Client: What chemical problem does this site on the bacterial bifunctional deaminase-reductase domain protein pose?

Consultant: It mixes greasy and aromatic surfaces with charged side chains and exposed backbone, so a binder must cover the former without stranding the latter. All structures and outcomes here are computed, and none is measured.

Client: The target is: MGKLIYTAITSLDGYVADKNENFDWAMPSEEVHAFVNDIVRNVGTSLIGRKMYEIMKVWDDIPTDGDSEAMNDYAKIWRTSRKIIYSASLSDLTIANATIERSFNPNSVKKIIAESAKDFDIGGPHLASEAIKANIVDVYHQIIVPVIIGDGNHWLPKDVKLNLELTDVRKFENGFVYLQYRKV

The starting minibinder, with 64 residues, is: MTTEEMKARLKEVSEKLSRLARQGYLNYTGDGDGDDNDESFVSMKDELKDLAAEQKDLRARLAA

The two are predicted to dock like this:
């Protein structure tokens, strides 16, 4: 039975980007990138919105034989994972292993995941907000960058109260910290 | 542009493309289905598109 996984790199105060959509302060090191690859390696399907699809499809153009092993590794992971893109407006896809869904329905998503042998992940705070509000996210992965941003795009929605269990923690170089929580 | 100049440019373009792709890997926040009036999203999308196109062109020319 599959699980729904939400992973984000955030400021100490929980932002994935500032008010100007800037997130260059969150650049993962080789070590952190390799770690996230291990988290998502066994994910069979990624749930993503249109704008994230438009950025992430560049990974078809990233070489698998470059100088960074983490970059090479993720380029392979991206090419082999299935994507479900949630968009009311998108008509065409440029990648072969993807489908379009016109709306995000938490009950339908939960059912598909329960019937899967592999895990799903969900990309980006807007789409993840829908899943969190419906309490269908099973595992939260947070990688904390040692900066405070103060305002911007938060990785979690407002007005949601959920209890979680800490299941893993790791300190990285450069002061990055990983926290893994599961739904209780 | 000479063969050596094309090789140097290809290296530069590939490094920039990789840096932007890694930067946006988990943190790009334009995941909604709204219109394209977000300047940061449009700028990053266009830069990635241009870099990818130049990388493809240089690889093709160097392979000939």
């Amino acid at each position: 039975m599959g699980k729904l996984i939400y992973t984000a790199i955030t400021s100490l105060d929980g932002y994935v980007a500032d008010k100007n959509e800037n997130f260059d302060w969150a650049m993962p090191s080789e070590e952190v990138h390799a770690f996230v690859n291990d988290i998502v390696r066994n994910v069979g399907t990624s749930l993503i919105g249109r704008k994230m699809y438009e950025i992430m499809k560049v990974w078809d153009d990233i070489p698998t034989d470059g100088d960074s092993e983490a970059m090479n590794d993720y380029a392979k992971i991206w090419r082999t994972s299935r994507k479900i893109i949630y968009s009311a407006s998108l008509s065409d896809l440029t990648i072969a292993n993807a489908t379009i869904e016109r709306s995000f329905n938490p009950n339908s998503v939960k059912k598909i995941i329960a019937e899967s042998a592999k895990d799903f992940d969900i990309g980006g705070p807007h789409l993840a907000s829908e899943a969190i509000k419906a309490n269908i996210v099973d595992v939260y992965h947070q990688i904390i960058v040692p900066v405070i941003i103060g305002d911007g795009n938060h990785w979690l929605p407002k007005d949601v109260k959920l209890n979680l269990e800490l299941t893993d923690v790791r300190k990285f170089e450069n002061g990055f910290v990983y926290l893994q929580y599961r739904k209780v | 542009m000479t063969t050596e100049e094309m090789k140097a440019r290809l290296k530069e373009v590939s490094e920039k493309l990789s840096r932007l792709a890694r930067q946006g890997y988990l943190n790009y926040t334009g995941d909604g289905d709204g219109d394209d009036n977000d300047e940061s999203f449009v700028s990053m999308k266009d830069e990635l598109k241009d870099l990818a196109a130049e990388q493809k062109d240089l690889r093709a020319r160097l392979a000939a």

Should I prioritize Arg19 to Glu in the binder's first helix?

Consultant: There is no particular reason to, as predicted binding is about unchanged. Either side chain only grazes target Met27, which may be why reversing the charge is tolerated. The starting design remains the running best.

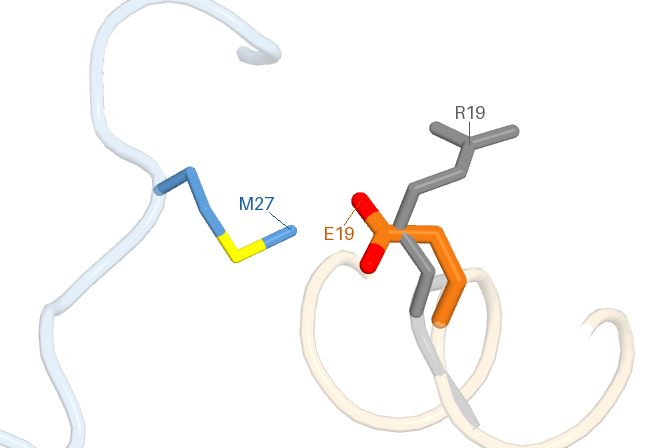
Arg19 to Glu beside target Met27, with the old side chain gray, the new one orange and target residues blue. Each close-up shows one of several predicted models, with close polar atoms joined by dashes; a bond that most other predictions lack is treated as absent in the text.

Client: How would you classify Leu17 to Asp, in that helix, with Tyr28 to Val in the following loop?

Consultant: Strongly affinity-reducing, by prediction, so neither is kept. Leu17 rests against target Val58 and Ile62, and Tyr28 against target Phe23 and Ile55. The new design cannot be placed reliably, leaving its contacts unknown. A charge on a greasy patch and the loss of a ring could each be costly.

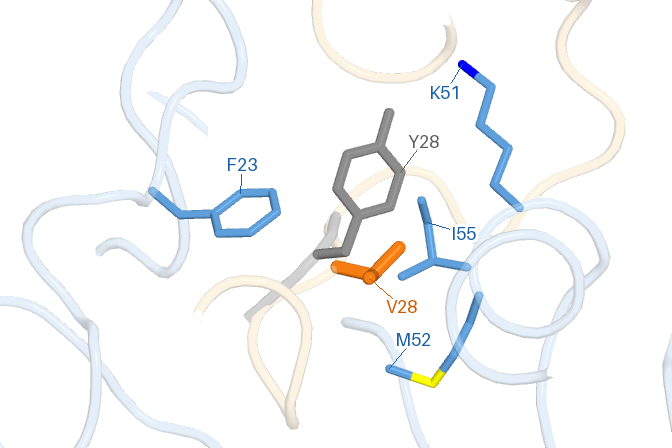
Tyr28 to Val, with target Phe23, Lys51, Met52 and Ile55.

Client: Were the binder's loop to carry Gly30 to Phe, how would it fare?

Consultant: Better in the predictions, and it becomes the running best. Glycine only skims target Lys51 and Met52, whereas phenylalanine lies against target Phe23 and Ile55 and makes a backbone hydrogen bond with Met52. Binder Tyr28 leaves Ile55 and meets target Gly123. The added ring plausibly covers greasy surface and helps seat the loop.

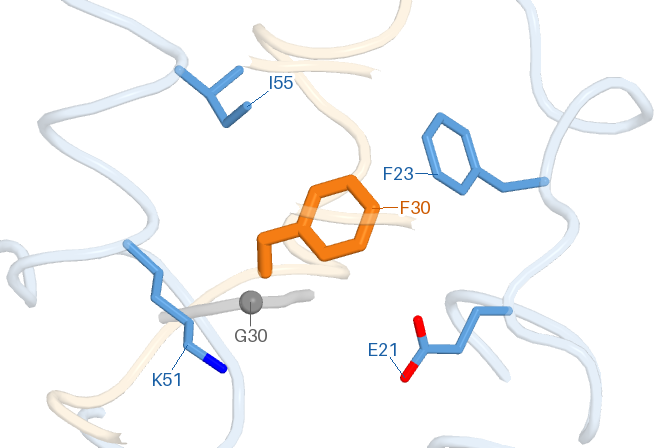
Gly30 to Phe, with target Glu21, Phe23, Lys51 and Ile55.

Client: Would Tyr28 to Val, with Leu48 to Tyr in the second helix, hurt the binder's grip?

Consultant: Yes, predicted binding weakens greatly, and both are dropped. Tyr28 now nestles among target Ala8, Met52, Gly123 and Gly124, while valine touches only Val16 and probably leaves that pocket underfilled. Tyr48 keeps target Val58, exchanges Ile55 for Lys57 and hydrogen-bonds to Asp61. Either replacement could be responsible.

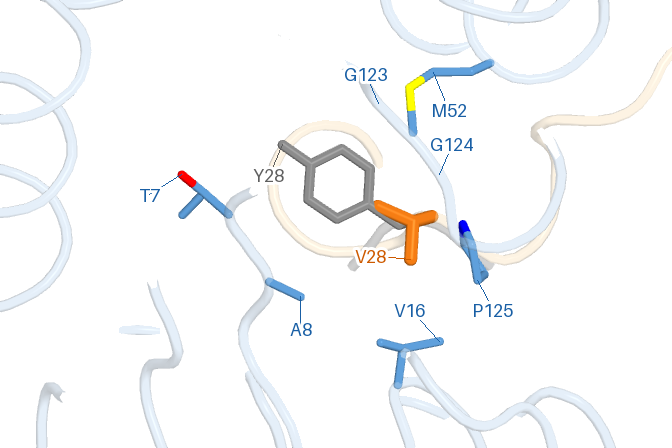
Tyr28 to Val, with target Thr7, Ala8, Val16, Met52, Gly123, Gly124 and Pro125.

Client: Would Asp31 to Gln, in the loop, outcompete the running best?

Consultant: No, it is predicted to lose, so Asp31 stays. Both residues touch target Pro125 and His126 and hydrogen-bond to the His126 backbone, but glutamine loses Gly124. A short, negative side chain may suit these backbone amides better than a longer, neutral one.

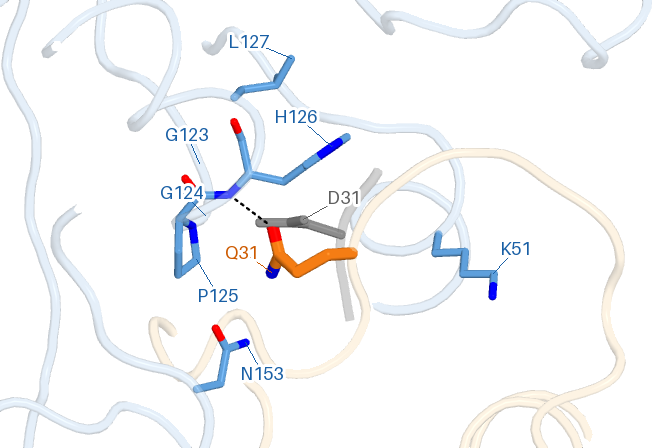
Asp31 to Gln, with target Gly123, Gly124, Pro125 and His126.

Client: Is Ala21 to Ile, in the first helix, worth prioritizing?

Consultant: Not especially; modelled binding is about the same, and Ala21 stays. Isoleucine keeps alanine's contacts with target Trp59 and Ile62 and adds Val58 and Met71. Meanwhile, binder Tyr25 loses its hydrogen bond to target Asn37, and binder Ala52 leaves target Asp61, so gains and losses may cancel.

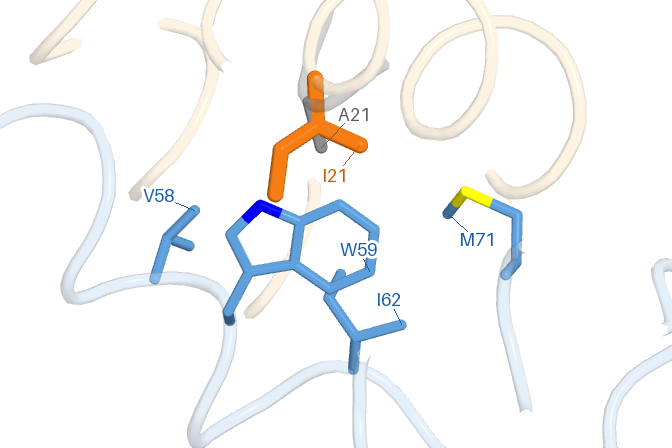
Ala21 to Ile, with target Val58, Trp59, Ile62 and Met71.

Client: How would you class Leu26 to Phe, late in the first helix, together with Tyr28 to Phe?

Consultant: As affinity-enhancing in the predictions, and the pair enters the running best. Phe26 retains leucine's contacts with target Ile9, Pro28 and Val36 and adds Met27 and His33. Phe28 keeps target Ala8, Met52 and Gly124, exchanging Gly123 for Thr7 and Pro125. A broader side chain at 26 may fill its space better, and shedding a hydroxyl at 28 may suit a largely nonpolar pocket, but the credit cannot be divided.

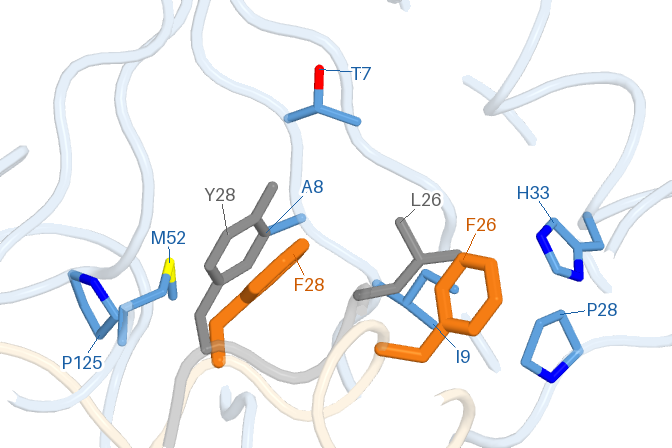
Leu26 to Phe and Tyr28 to Phe, with target Thr7, Ala8, Ile9, Pro28, His33, Met52 and Pro125.

Client: How would a binder with Leu17 to Ile and Arg22 to Gln, both in the first helix, compare?

Consultant: It is expected to fare far worse, so neither is carried forward. Isoleucine only brushes target Val58 and Ile62, where leucine sits snugly. Gln22 keeps target Met27, Met71 and the hydrogen bond to His33, but loses arginine's contact with Pro28 and the hydrogen bond to its backbone. Both seem to lack the necessary reach, though their effects are not separated.

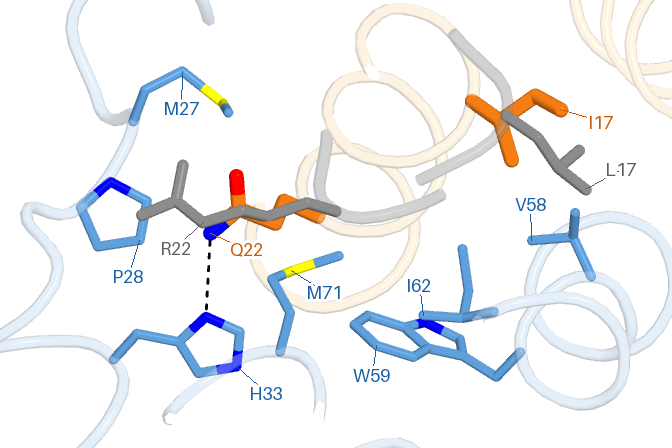
Leu17 to Ile and Arg22 to Gln, with target Met27, Pro28, His33, Val58, Ile62 and Met71.

Client: Would Leu48 to Phe weaken the binder's hold?

Consultant: Yes, severely in the predictions, and Leu48 stays. Both side chains touch target Ile55 and Val58, so the local contacts do not explain it. Binder Leu17 loses Val58, and binder Gln55 loses a hydrogen bond to the target Asp61 backbone. Perhaps a ring crowds this spot, which would also fit the design containing Tyr48.

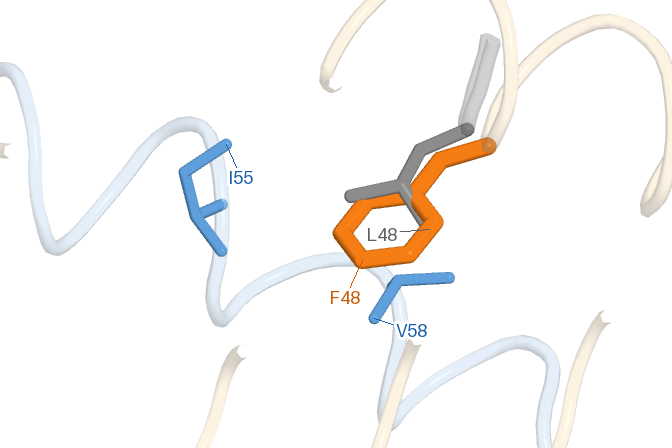
Leu48 to Phe, with target Ile55 and Val58.

Client: Could Asp35 to Ala, in the loop, beat the running best?

Consultant: Plausibly not; the predictions have them evenly matched, and Asp35 stays. Residue 35 hydrogen-bonds to target Lys51 through its own backbone, which alanine does too. The acidic side chain appears dispensable.

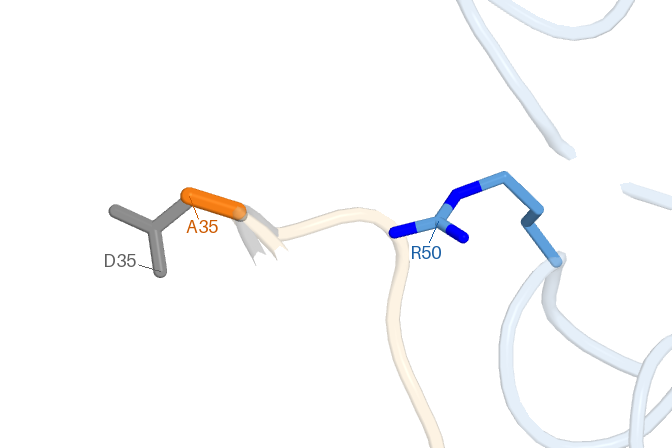
Asp35 to Ala, with target Arg50.

Client: Should Tyr25 to Leu, in the first helix, be a priority?

Consultant: No, predicted binding falls, so set it aside. Tyrosine lies against target Met56, Trp59 and Tyr74. Leucine keeps Tyr74 and gains His33 but loses Met56 and Trp59, suggesting that it is too short to span this surface.

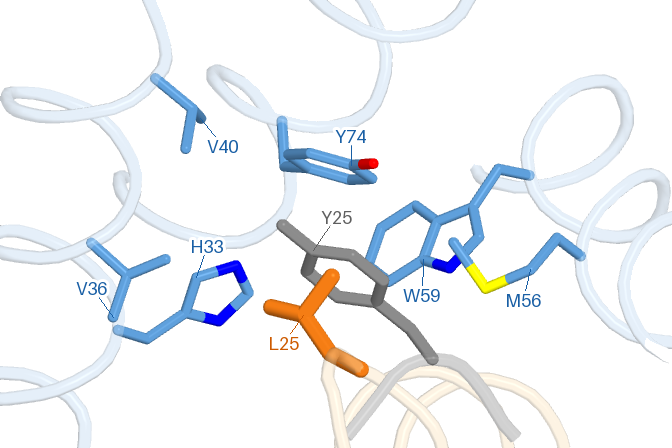
Tyr25 to Leu, with target His33, Met56, Trp59 and Tyr74.

Client: And how would you classify Tyr25 to Met?

Consultant: Neutral, as modelled, so Tyr25 stays. Methionine preserves the contacts with target Met56, Trp59 and Tyr74 and adds His33. A long, flexible chain can apparently stand in for the ring.

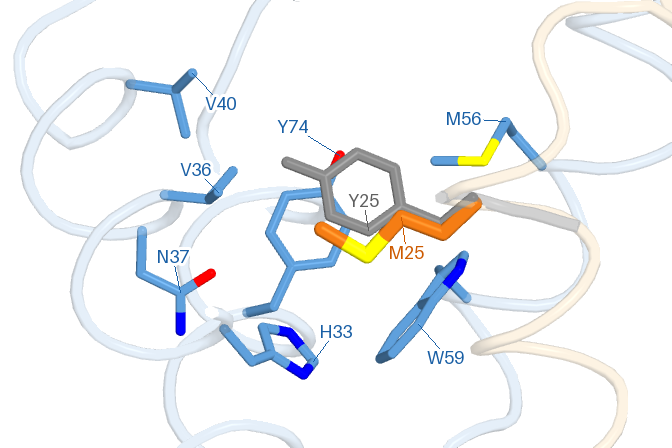
Tyr25 to Met, with target His33, Met56, Trp59 and Tyr74.

Client: With Ser18 to Asp in the first helix, how would the binder do?

Consultant: Better by prediction, making this the running best. Serine is only in glancing contact with target Ile62, Pro63 and Met71, while aspartate settles against Met71. Binder Arg19 gains a salt bridge to target Asp24, and binder Arg22 gains one to Glu30 plus a hydrogen bond to Ser68. Aspartate may help orient these arginines, but the same Arg22 bonds appear in the Phe48 and Leu25 designs, so the cause is uncertain.

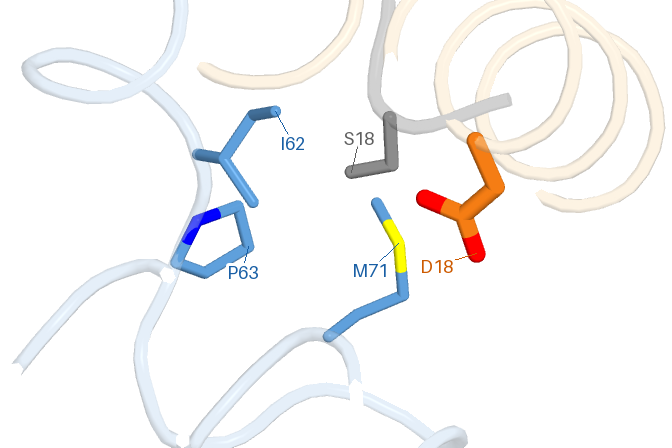
Ser18 to Asp, with target Ile62, Pro63 and Met71.

Client: Would Phe26 to Trp, with Asp33 to Gln in the loop, hurt binding?

Consultant: Yes, the computed loss is large, and neither is kept. Tryptophan touches the same target residues as phenylalanine: Ile9, Pro28, His33 and Val36. Asp33 has a salt bridge to target Arg50 and hydrogen bonds to Ser87 and the Ala88 backbone, which glutamine trades for a hydrogen bond to the Tyr86 backbone. Losing that network is a plausible cause, but tryptophan's bulk may also matter, since binder Phe28 loses target Val16 and Pro125.

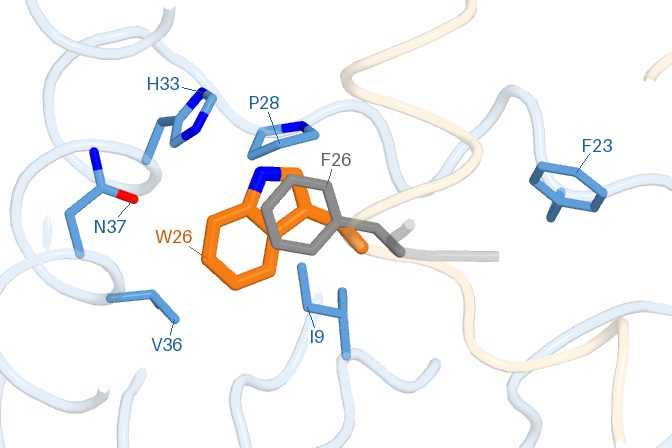
Phe26 to Trp, with target Ile9, Pro28, His33 and Val36.

Client: Would Gln23 to Trp in the first helix, with Phe41 to Leu in the second, outcompete the running best?

Consultant: No, it is expected to lose, so both are dropped. Trp23 exchanges glutamine's contact with target Phe23 for Ile9, Met27 and Pro28, while binder Arg22 loses target Met27, Glu30 and Ser68. Leu41 still touches target Lys51, Glu54 and Ile55, but is smaller than phenylalanine. Either a displaced arginine or thinner coverage could account for it.

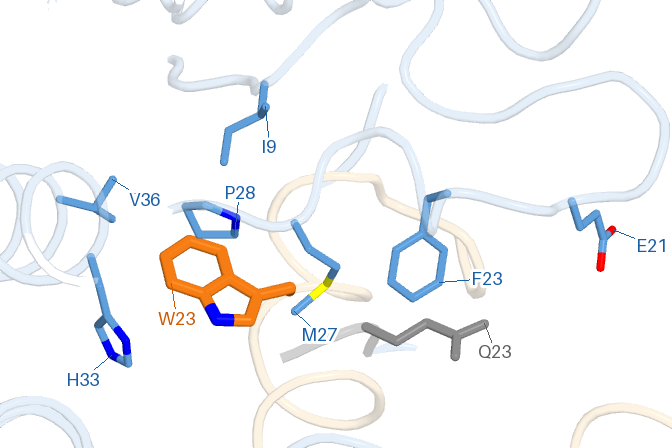
Gln23 to Trp, with target Ile9, Phe23, Met27 and Pro28.

Client: Should I favor Phe26 to Ser when choosing binders to make?

Consultant: No, predicted binding falls sharply, and Phe26 stays. Serine keeps only target Pro28, giving up Ile9, His33 and Val36. A small polar side chain probably leaves this greasy space empty, in keeping with how much better both leucine and phenylalanine cover it.

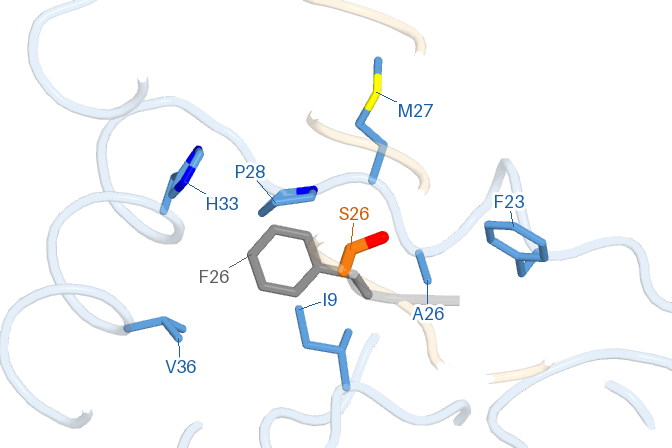
Phe26 to Ser, with target Ile9, Pro28, His33 and Val36.

Client: Is Tyr25 to Arg affinity-enhancing, affinity-reducing or neutral?

Consultant: Neutral in the predictions, so Tyr25 stays. Arginine keeps tyrosine's current contacts with target Met56 and Tyr74, touches Trp59 and hydrogen-bonds to His33 and Asn37. Binder Arg22, however, loses its bonds to target Glu30, His33 and Ser68. Tyrosine, methionine and arginine all reach Met56 while leucine does not, suggesting that length matters more than a ring.

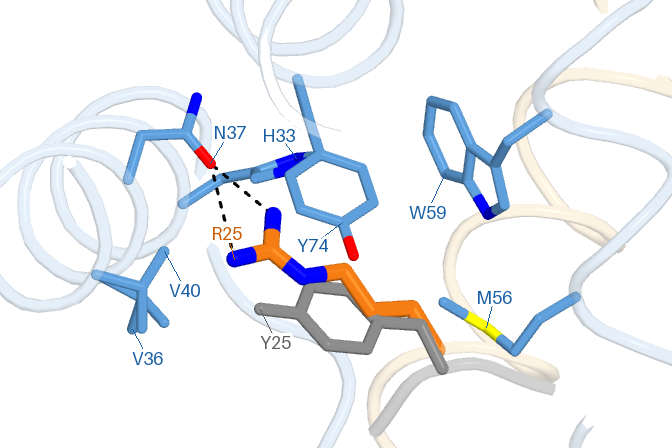
Tyr25 to Arg, with target His33, Asn37, Met56, Trp59 and Tyr74.

Client: Which design is best overall?

Consultant: The one combining Ser18 to Asp, Leu26 to Phe, Tyr28 to Phe and Gly30 to Phe. It is predicted to bind far better than the start, with a confidently modelled interface. Its sequence is: MTTEEMKARLKEVSEKLDRLARQGYFNFTFDGDGDDNDESFVSMKDELKDLAAEQKDLRARLAA

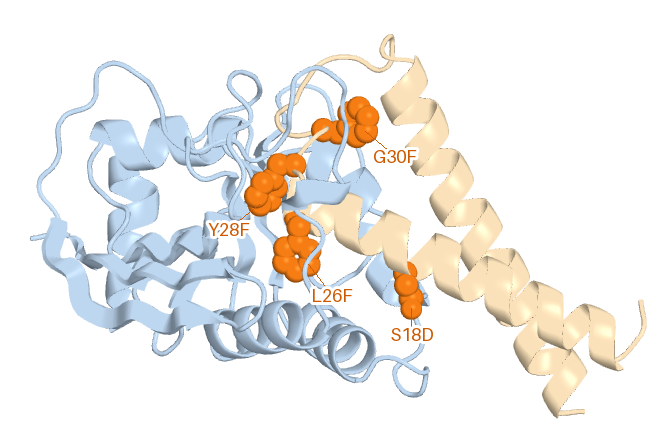
The whole final complex, with the target pale blue, the binder pale orange and side chains that differ from the start as orange spheres.

Client: What does this target want from a binder?

Consultant: The predictions favor a nonpolar core. Phe26 covers target Ile9, Pro28, His33 and Val36, and Phe28 sits among Ala8, Met52 and Gly124, although those rings are introduced only as a pair. Phenylalanine beats glycine at 30, though its contacts shift and it ends up against target Lys51. Position 25 needs a long side chain that reaches target Met56, and 48 suits leucine against Ile55 and Val58.

Around that core, they favor Asp18 beside target Met71 and Asp31 at the His126 backbone. Evidence from paired replacements also supports keeping Leu17, Arg22, Gln23, Asp33 and Phe41. Positions 19, 21 and 35 tolerate the replacements tried.

They disfavor serine at 26, leucine at 25, glutamine at 31 and a ring at 48, and, less conclusively, valine at 28. Added bulk appears to help only where there is room and neighboring contacts survive it.